The target is a bacterial antibiotic biosynthesis monooxygenase.

Target sequence: MSKTALYVRLEAKPEKAKEVEEFLKNALPLVLAESETITWYALKFTDTAFGIFDSFSSEDGRNSHLKGKVADALFAVADDLLAEQPVIIPVDLLASKIGAESEVAGAQSVNTKKYGLRFIDGL

Starting antibody Fv, numbered sequentially along each chain: VH: QVQLVQSGAEVKKPGSSVKVSCKASGGTFTDHFVHWVRQAPGQGLEWIGRILPKYGTTFYNQKFKGRATITADKSTSTAYMELSSLRSEDTAVYYCARDSDRSVRIFAYWGQGTLVTVSS VL: QIQLTQSPSSLSASVGDRVTITCSASSSIFFMYWYQQKPGKAPKAWIYYTDDLASGVPSRFSGSGSGTDYTLTISSLQPEDFATYYCQQSDIYPLTFGGGTKVEIK

Predicted complex (target, then binder):
């Protein structure tokens, strides 16, 4: 079971909230290419408050994610889109439950989009 | 190969302004952060700020906010840093640096530096 | 902002010595970056993501650390390693550098 996770809080500039939402939706193909990222959830709390919760196979997997294209893309756009710098918190996963029924759909979507910083900007 | 070529050395009086240029070649320009870093004689490195030329968006170290202005001209692939209200403490070598193609978090390419001397 | 404290500020060592440079951050960060600077030259990217050597960097260099404490190690110092080494963080603006460590060969 995965025991390492991140919690990310993203506070959008009011005039950029739609762009943050689209950034998060379009990050999924980059995440699907990450073999050590086990779960990844893009979250909307309010019209301007967003987040990410993800879990990893190990601390090495978390480090690979933090070196990865999703993280790099976030750092590239953060000042333009966000009212505050991202809050990125390493967390220990105390308990989890994951259903089994969605595995086939996830595998099919990996091949539909390009990856990288420029991919995110070109949406 | 990516190269950053900066404008030549300048001698300025206290209270004046200086504008240093940084011309990029050998790669794409608009999608990369251009950072400005200075180094006073015998001292360490100090980050001034950066620009993303695609959007013209800037972020400044608060120490320099109000005095530093960073701009970019996409048509000439040139970034600029202007520092106003110069003091003797602003005597330094000013560097531009660009991120890498694979990460915005590393200063992969550096200009040769521009010595700015502030003296009366 | 995150303060980076490098130690020592300077050192002298003999060719073949093991040299260790430390960098302490005022709060936890994910990665440390290192630059080498020779007199009269711009800095060069040397180590990124704590332990990944930049292209062309000799294997006698290594980086390690996590949280607030990071190191750069030269396993067998060579004459061409005379330089000042700077640590740097890119987790949070303003981006900050350590004060530098000047390495001199005896």
């Amino acid at each position: 079971m995965s025991k390492t996770a991140l919690y990310v809080r993203l506070e959008a500039k009011p005039e950029k909230a739609k762009e943050v939402e689209e950034f998060l939706k379009n990050a999924l193909p980059l995440v699907l290419a990450e073999s050590e990222t086990i779960t990844w959830y893009a979250l909307k709390f309010t019209d301007t408050a967003f987040g990410i919760f993800d879990s990893f196979s190990s601390e090495d997997g978390r480090n690979s994610h933090l070196k990865g294209k999703v993280a790099d893309a976030l750092f590239a756009v953060a000042d333009d889109l966000l009212a505050e710098q991202p809050v990125i918190i390493p967390v220990d996963l105390l308990a989890s439950k994951i259903g089994a029924e969605s595995e086939v759909a996830g595998a099919q979507s990996v091949n539909t989009k390009k990856y990288g910083l420029r991919f995110i900007d070109g949406l | 190969q990516v190269q950053l070529v900066q404008s030549g050395a300048e001698v300025k009086k206290p209270g004046s302004s200086v504008k240093v240029s940084c011309k990029a070649s050998g790669g794409t320009f608009t999608d990369h952060f251009v950072h400005w870093v200075r180094q006073a004689p015998g001292q360490g490195l100090e980050w001034i700020g950066r620009i993303l030329p695609k959007y013209g968006t800037t972020f400044y170290n608060q120490k320099f906010k109000g005095r530093a202005t960073i701009t970019a001209d996409k048509s000439t692939s040139t970034a600029y840093m202007e520092l106003s209200s110069l003091r003797s403490e602003d005597t330094a070598v000013y560097y531009c640096a660009r991120d890498s193609d694979r990460s915005v978090r590393i200063f992969a390419y550096w200009g040769q530096g521009t010595l700015v001397t502030v003296s009366s | 902002q995150i303060q980076l404290t490098q130690s020592p500020s300077s050192l002298s060592a003999s060719v073949g010595d093991r040299v260790t440079i430390t960098c302490s951050a005022s709060s936890s960060i994910f990665f440390m970056y290192w630059y080498q600077q020779k007199p009269g030259k711009a800095p060069k990217a040397w180590i990124y993501y704590t332990d990944d050597l930049a292209s062309g960097v000799p294997s006698r260099f290594s980086g390690s650390g996590s949280g607030t404490d990071y190191t750069l190690t030269i396993s067998s110092l060579q004459p061409e390693d005379f330089a000042t080494y700077y640590c740097q963080q890119s987790d949070i603006y303003p981006l900050t550098f350590g004060g530098g460590t000047k390495v001199e060969i005896k």

All structures and changes in binding described here are predictions, not measurements.

## Candidate 1: heavy Lys54Arg

Heavy Lys54Arg, in CDR-H2, has a neutral predicted effect. The swap preserves the positive charge, and neither side chain keeps steady contact with the target. The starting design remains the template, the best design so far and the basis for the next candidate.

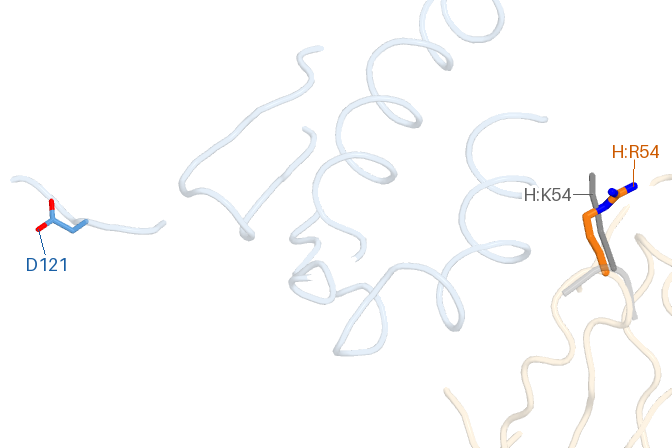
Heavy Lys54Arg, with the old side chain in gray, the new one in orange and target Asp121 in blue. These views use one predicted model apiece and draw its polar contacts as dashes; the description keeps to bonds found in a majority of the models.

## Candidate 2: heavy His32Arg

For heavy His32Arg in CDR-H1, the predicted effect is also neutral. The histidine has no stable partner on the target, and the longer arginine finds none either. The template stays.

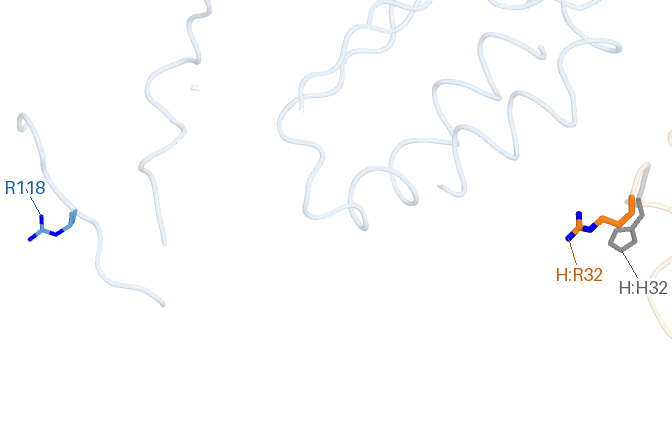
Heavy His32Arg, shown with target Arg118.

## Candidate 3: light Ile92Asn

Light Ile92Asn, in CDR-L3, leaves predicted binding about the same and is not kept. Isoleucine rests against target Gln85, a loop residue that the polar asparagine only grazes. This packing therefore seems to contribute little.

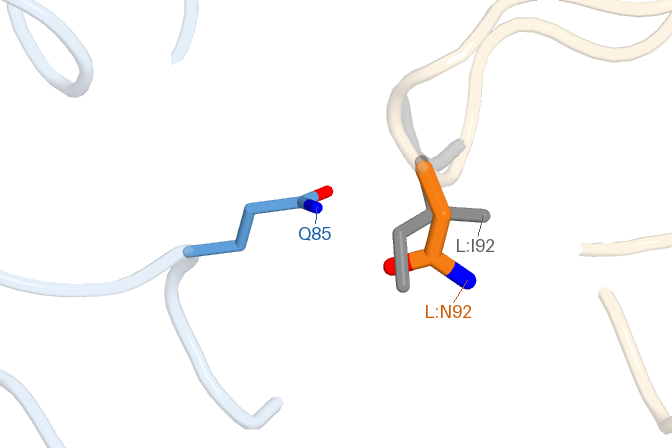
Light Ile92Asn beside target Gln85.

## Candidate 4: heavy Asp31Arg, light Phe30Trp

Pairing heavy Asp31Arg with light Phe30Trp has a negative predicted effect, so both are dropped. Heavy position 31, in CDR-H1, makes no lasting contact either way. In CDR-L1, light Phe30 lies against hydrophobic target residues Leu66, Ile88 and Pro90. Tryptophan keeps these and adds target Leu6, while heavy Arg50 gains packing against target Asp79. The contacts don't explain the decline, and either mutation could be responsible.

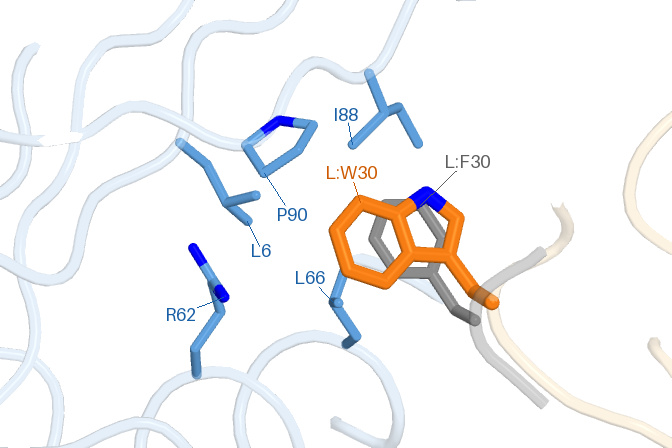
Light Phe30Trp among target Leu6, Arg62, Leu66, Ile88 and Pro90.

## Candidate 5: heavy Ser103Tyr

With heavy Ser103Tyr in CDR-H3, the predicted effect is positive, and this becomes the template. Serine's hydrogen bond to target Asp72 gives way to a ring that only brushes target Lys67 and Asp72.

Elsewhere, heavy Tyr55 now meets target Asp80, and heavy Thr57 packs against and hydrogen-bonds to target Asp79. Heavy Phe33 loses target Ala76, heavy Phe59 loses target Asp79, and heavy Val104 loses its backbone hydrogen bond to target Asp72. The benefit may come from this wider rearrangement.

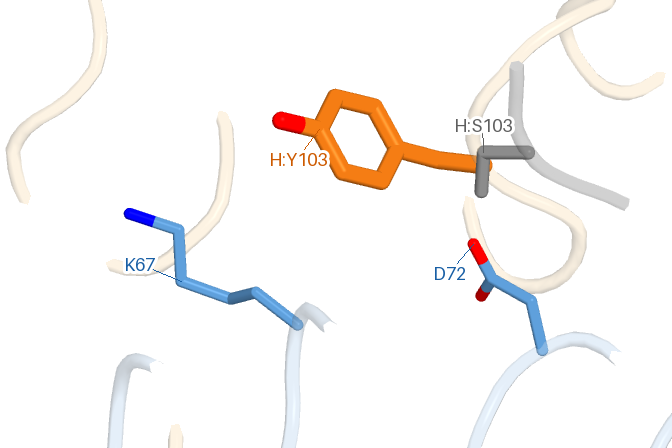
Heavy Ser103Tyr near target Lys67 and Asp72.

## Candidate 6: heavy Tyr103Trp, light Phe31Asn

Heavy Tyr103Trp and light Phe31Asn together have a strongly negative predicted effect. In the template, heavy Tyr103 makes only glancing contact, whereas light Phe31 lies along target helix residues Asn63, Leu66 and Lys67. The candidate cannot be placed reliably and is discarded. Losing the phenyl ring is a plausible cause, though the bulkier tryptophan could contribute.

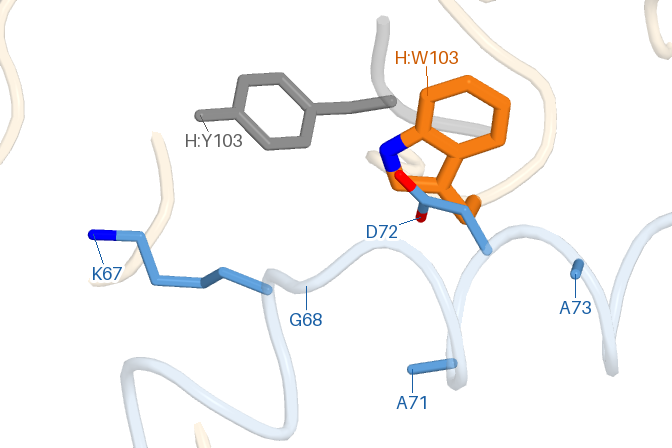
Heavy Tyr103Trp overlaid on the template's pose, with target Lys67, Gly68, Ala71, Asp72 and Ala73.

## Candidate 7: heavy Tyr55Asn

The predicted effect of heavy Tyr55Asn, in CDR-H2, is strongly negative. Tyrosine packs against target Asp80, which asparagine may be too short to cover, although the modelled pose is too uncertain to confirm that. The template keeps its tyrosine.

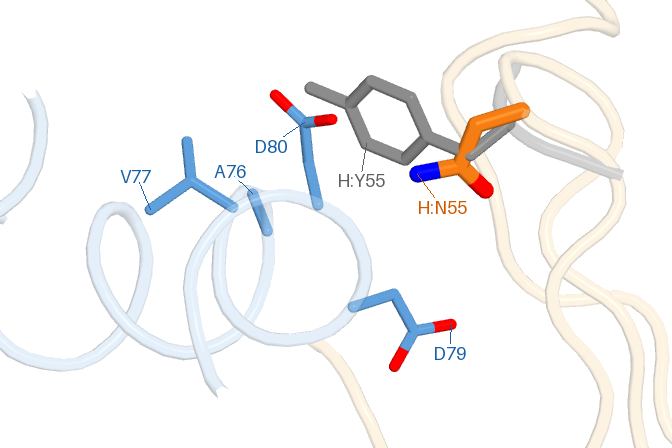
Heavy Tyr55Asn overlaid on the template's pose, with target Ala76, Val77, Asp79 and Asp80.

## Candidate 8: light Phe31Ser

Light Phe31Ser produces a large negative predicted effect and is set aside. Packing against target Asn63, Leu66 and Lys67 disappears, serine makes no steady contact, and the antibody adopts a different pose. This single mutation suggests that the broad nonpolar ring helps seat CDR-L1 on the helix.

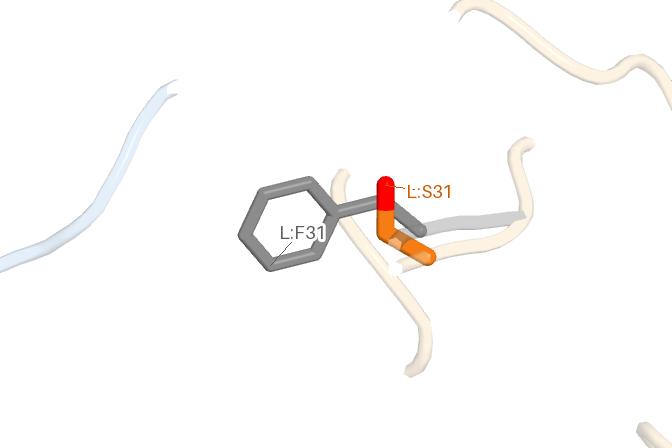
Light Phe31Ser, with the template overlaid on the new pose and no target residue close enough to draw.

## Candidate 9: light Phe30Tyr, light Phe31Leu

Combining light Phe30Tyr and light Phe31Leu is strongly negative for predicted binding. The template's two rings cover target Leu6, Asn63, Leu66, Lys67, Ile88 and Pro90, while the candidate has no dependable pose. A hydroxyl may suit the hydrophobic patch poorly, or leucine may fail to replace a flat ring. Both phenylalanines stay.

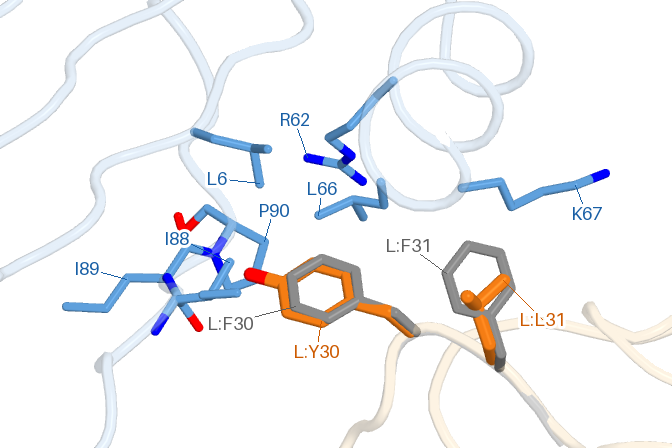
Light Phe30Tyr and Phe31Leu overlaid on the template's pose, with target residues including Leu6, Leu66, Lys67, Ile88 and Pro90.

## Candidate 10: heavy Tyr55Asn, heavy Tyr103Val

When heavy Tyr55Asn accompanies heavy Tyr103Val, the predicted effect is again strongly negative. The pair removes the ring against target Asp80 and the one skimming target Lys67 and Asp72, and no trustworthy pose emerges. Heavy Tyr55Asn is already damaging alone, and valine does not rescue it. Neither is kept.

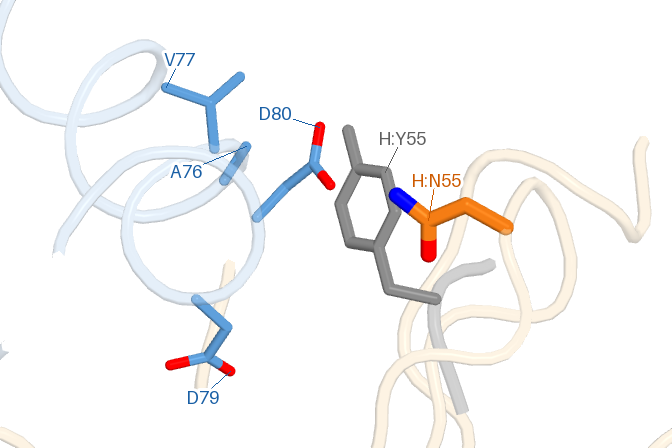
Heavy Tyr55Asn with target Ala76, Val77, Asp79 and Asp80.

## Candidate 11: heavy Arg102Tyr

Heavy Arg102Tyr, in CDR-H3, has a strongly negative predicted effect, leaving the template unchanged. Arginine only just reaches target Asp72, yet with tyrosine the complex cannot be modelled confidently. So faint a contact explains little, though longer-range attraction to the acidic helix might matter.

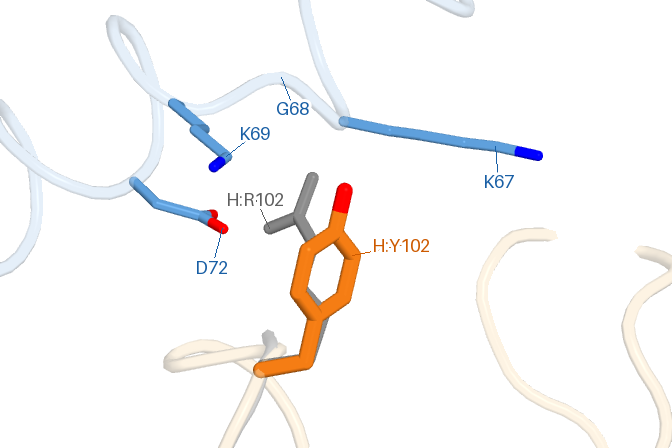
Heavy Arg102Tyr with target Lys67, Gly68, Lys69 and Asp72.

## Candidate 12: heavy Phe107Ile

The predicted effect of heavy Phe107Ile is positive, making this the new template. Neither residue has a steady target contact, so the interface offers no direct explanation. A smaller, branched side chain might help CDR-H3 settle into a suitable shape.

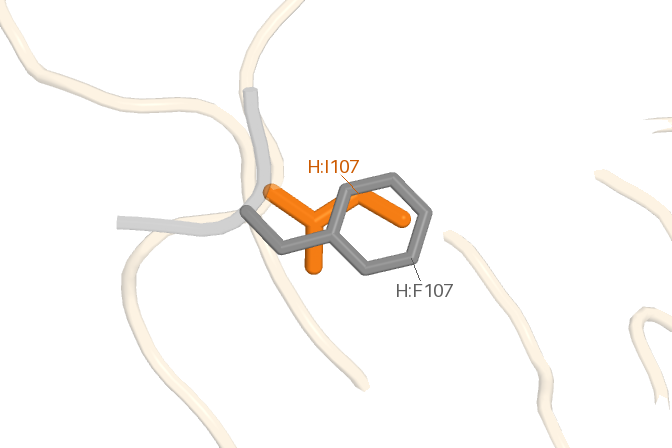
Heavy Phe107Ile, with no target residue near enough to show.

## Candidate 13: heavy Tyr103Ser, light Tyr93Arg

Heavy Tyr103Ser plus light Tyr93Arg gives a positive predicted effect, and both enter the template. Heavy Tyr103, by now resting on target Lys67, reverts to a serine that hydrogen-bonds to target Asp72. In CDR-L3, light Arg93 retains tyrosine's packing against target Gln85, makes a backbone hydrogen bond to it and adds a salt bridge to target Asp79.

Heavy Phe33 also regains target Ala76, and heavy Thr57 shifts its hydrogen bond from target Asp79 to Asp80. A positive charge plausibly suits this acidic patch, but neither mutation is tested alone on this template.

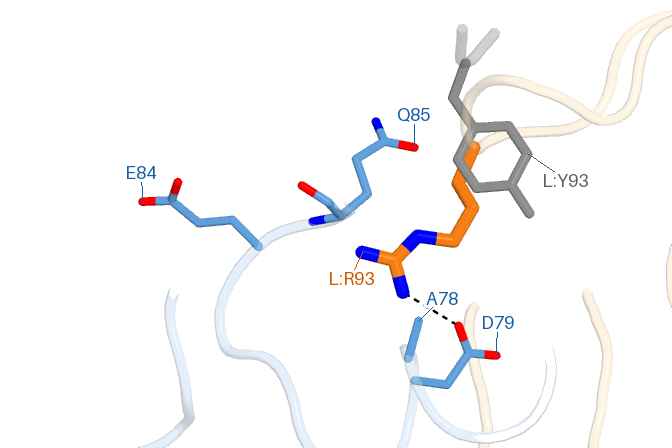
Light Tyr93Arg with target Ala78, Asp79, Glu84 and Gln85.

## Candidate 14: heavy Tyr55Phe, heavy Val104Glu

For heavy Tyr55Phe with heavy Val104Glu, the predicted effect is strongly negative, and the template stands. Heavy Phe55 lacks tyrosine's contact with target Asp80. Valine sits against target Phe75 and Ala76, whereas glutamate hardly reaches Phe75. Heavy Thr57 also loses target Asp80, and light Ile92 loses target Gln85. A carboxylate probably fits badly on a nonpolar patch flanked by aspartates, but the missing hydroxyl may matter too.

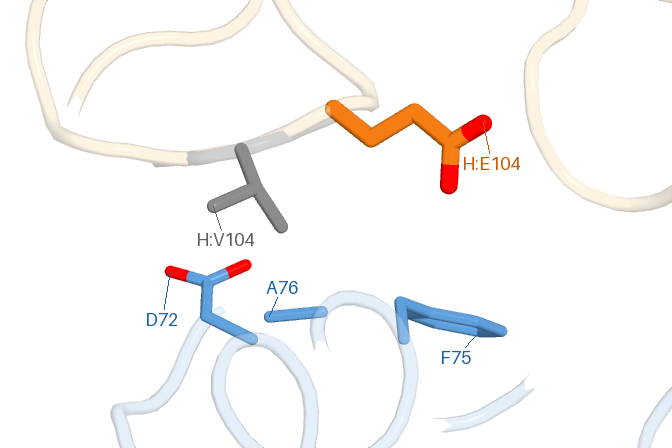
Heavy Val104Glu with target Asp72, Phe75 and Ala76.

## Candidate 15: heavy Arg105Leu

Heavy Arg105Leu, in CDR-H3, is negative for predicted binding and is not adopted. Leucine preserves packing against target Phe75 but cannot make arginine's salt bridge to target Asp72 or its hydrogen bond to the backbone of target Leu66. Those polar losses likely account for the difference.

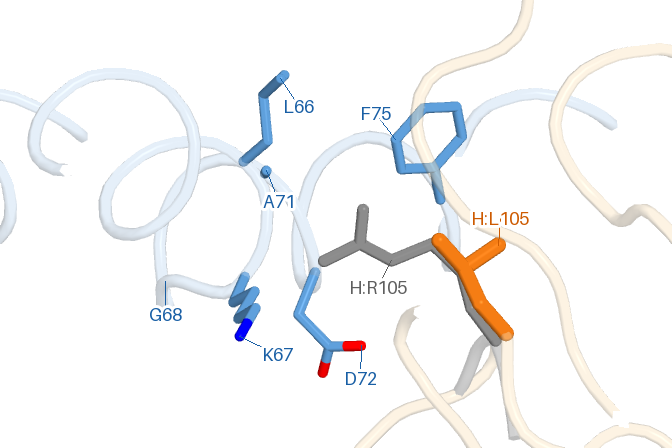
Heavy Arg105Leu with target residues including Leu66, Asp72 and Phe75.

## Candidate 16: heavy Phe33Thr, light Asp91Gly

Together, heavy Phe33Thr and light Asp91Gly have a large negative predicted effect, so neither is retained. In CDR-H1, threonine loses the ring's contact with target Ala76. In CDR-L3, glycine gives up faint contacts with target Phe75 and Gln85.

Heavy Thr57 moves from target Asp80 to Asp79, light Ile92 leaves target Gln85, and light Asp51 gains a salt bridge to target Lys67. Lost packing or a looser loop could each outweigh that gain.

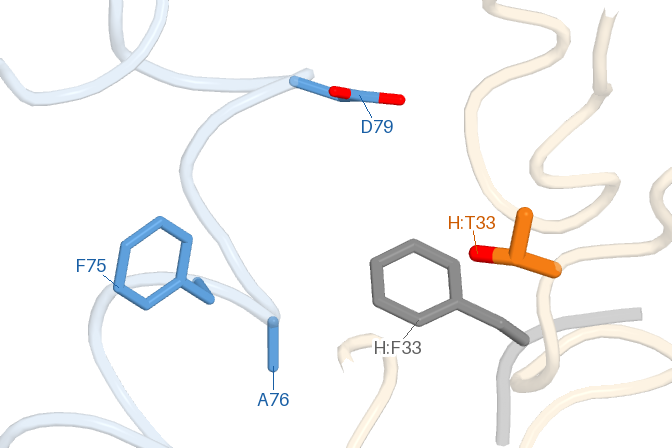
Heavy Phe33Thr with target Phe75, Ala76 and Asp79.

## The overall design and the target's preferences

Candidate 13 is the best overall, with a strongly positive predicted effect relative to the start. Since heavy position 103 returns to serine, it differs only by heavy Phe107Ile and light Tyr93Arg.

Final sequence: VH: QVQLVQSGAEVKKPGSSVKVSCKASGGTFTDHFVHWVRQAPGQGLEWIGRILPKYGTTFYNQKFKGRATITADKSTSTAYMELSSLRSEDTAVYYCARDSDRSVRIIAYWGQGTLVTVSS VL: QIQLTQSPSSLSASVGDRVTITCSASSSIFFMYWYQQKPGKAPKAWIYYTDDLASGVPSRFSGSGSGTDYTLTISSLQPEDFATYYCQQSDIRPLTFGGGTKVEIK

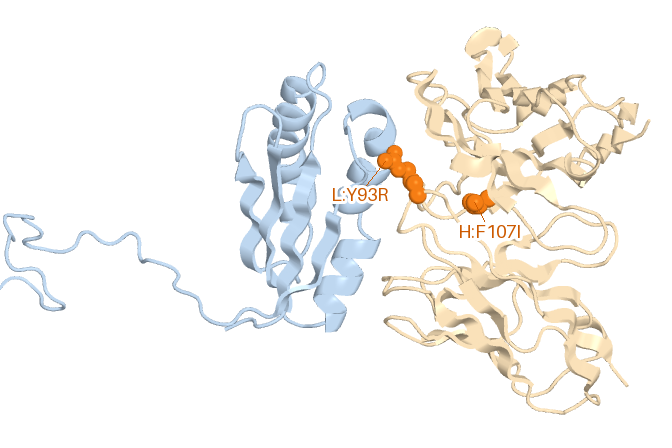
The final complex, with the target pale blue, the antibody pale orange and the side chains changed by heavy Phe107Ile and light Tyr93Arg as orange spheres.

The predictions favor phenyl rings at light positions 30 and 31, covering the surface around target Leu66. In the confidently modelled final interface, nonpolar heavy Phe33 and Val104 cover the patch at target Phe75 and Ala76, while heavy Tyr55 rests on target Asp80.

Around the target's aspartates, they favor positive charges and hydrogen-bond donors: heavy Arg105 and Ser103 at Asp72, heavy Arg50 and light Arg93 at Asp79, and heavy Thr57 at Asp80. Light Tyr49 and Asp52 supply packing and a countercharge for target Lys67. Heavy Arg102 and Ile107 are preferred despite little or no direct contact.

The predictions argue against small polar replacements for light Phe31 or heavy Tyr55, and against removing the charge of heavy Arg102 or Arg105. On the weaker evidence of paired mutations, they also discourage enlarging light Phe30, shrinking heavy Phe33 or placing an acid at heavy position 104.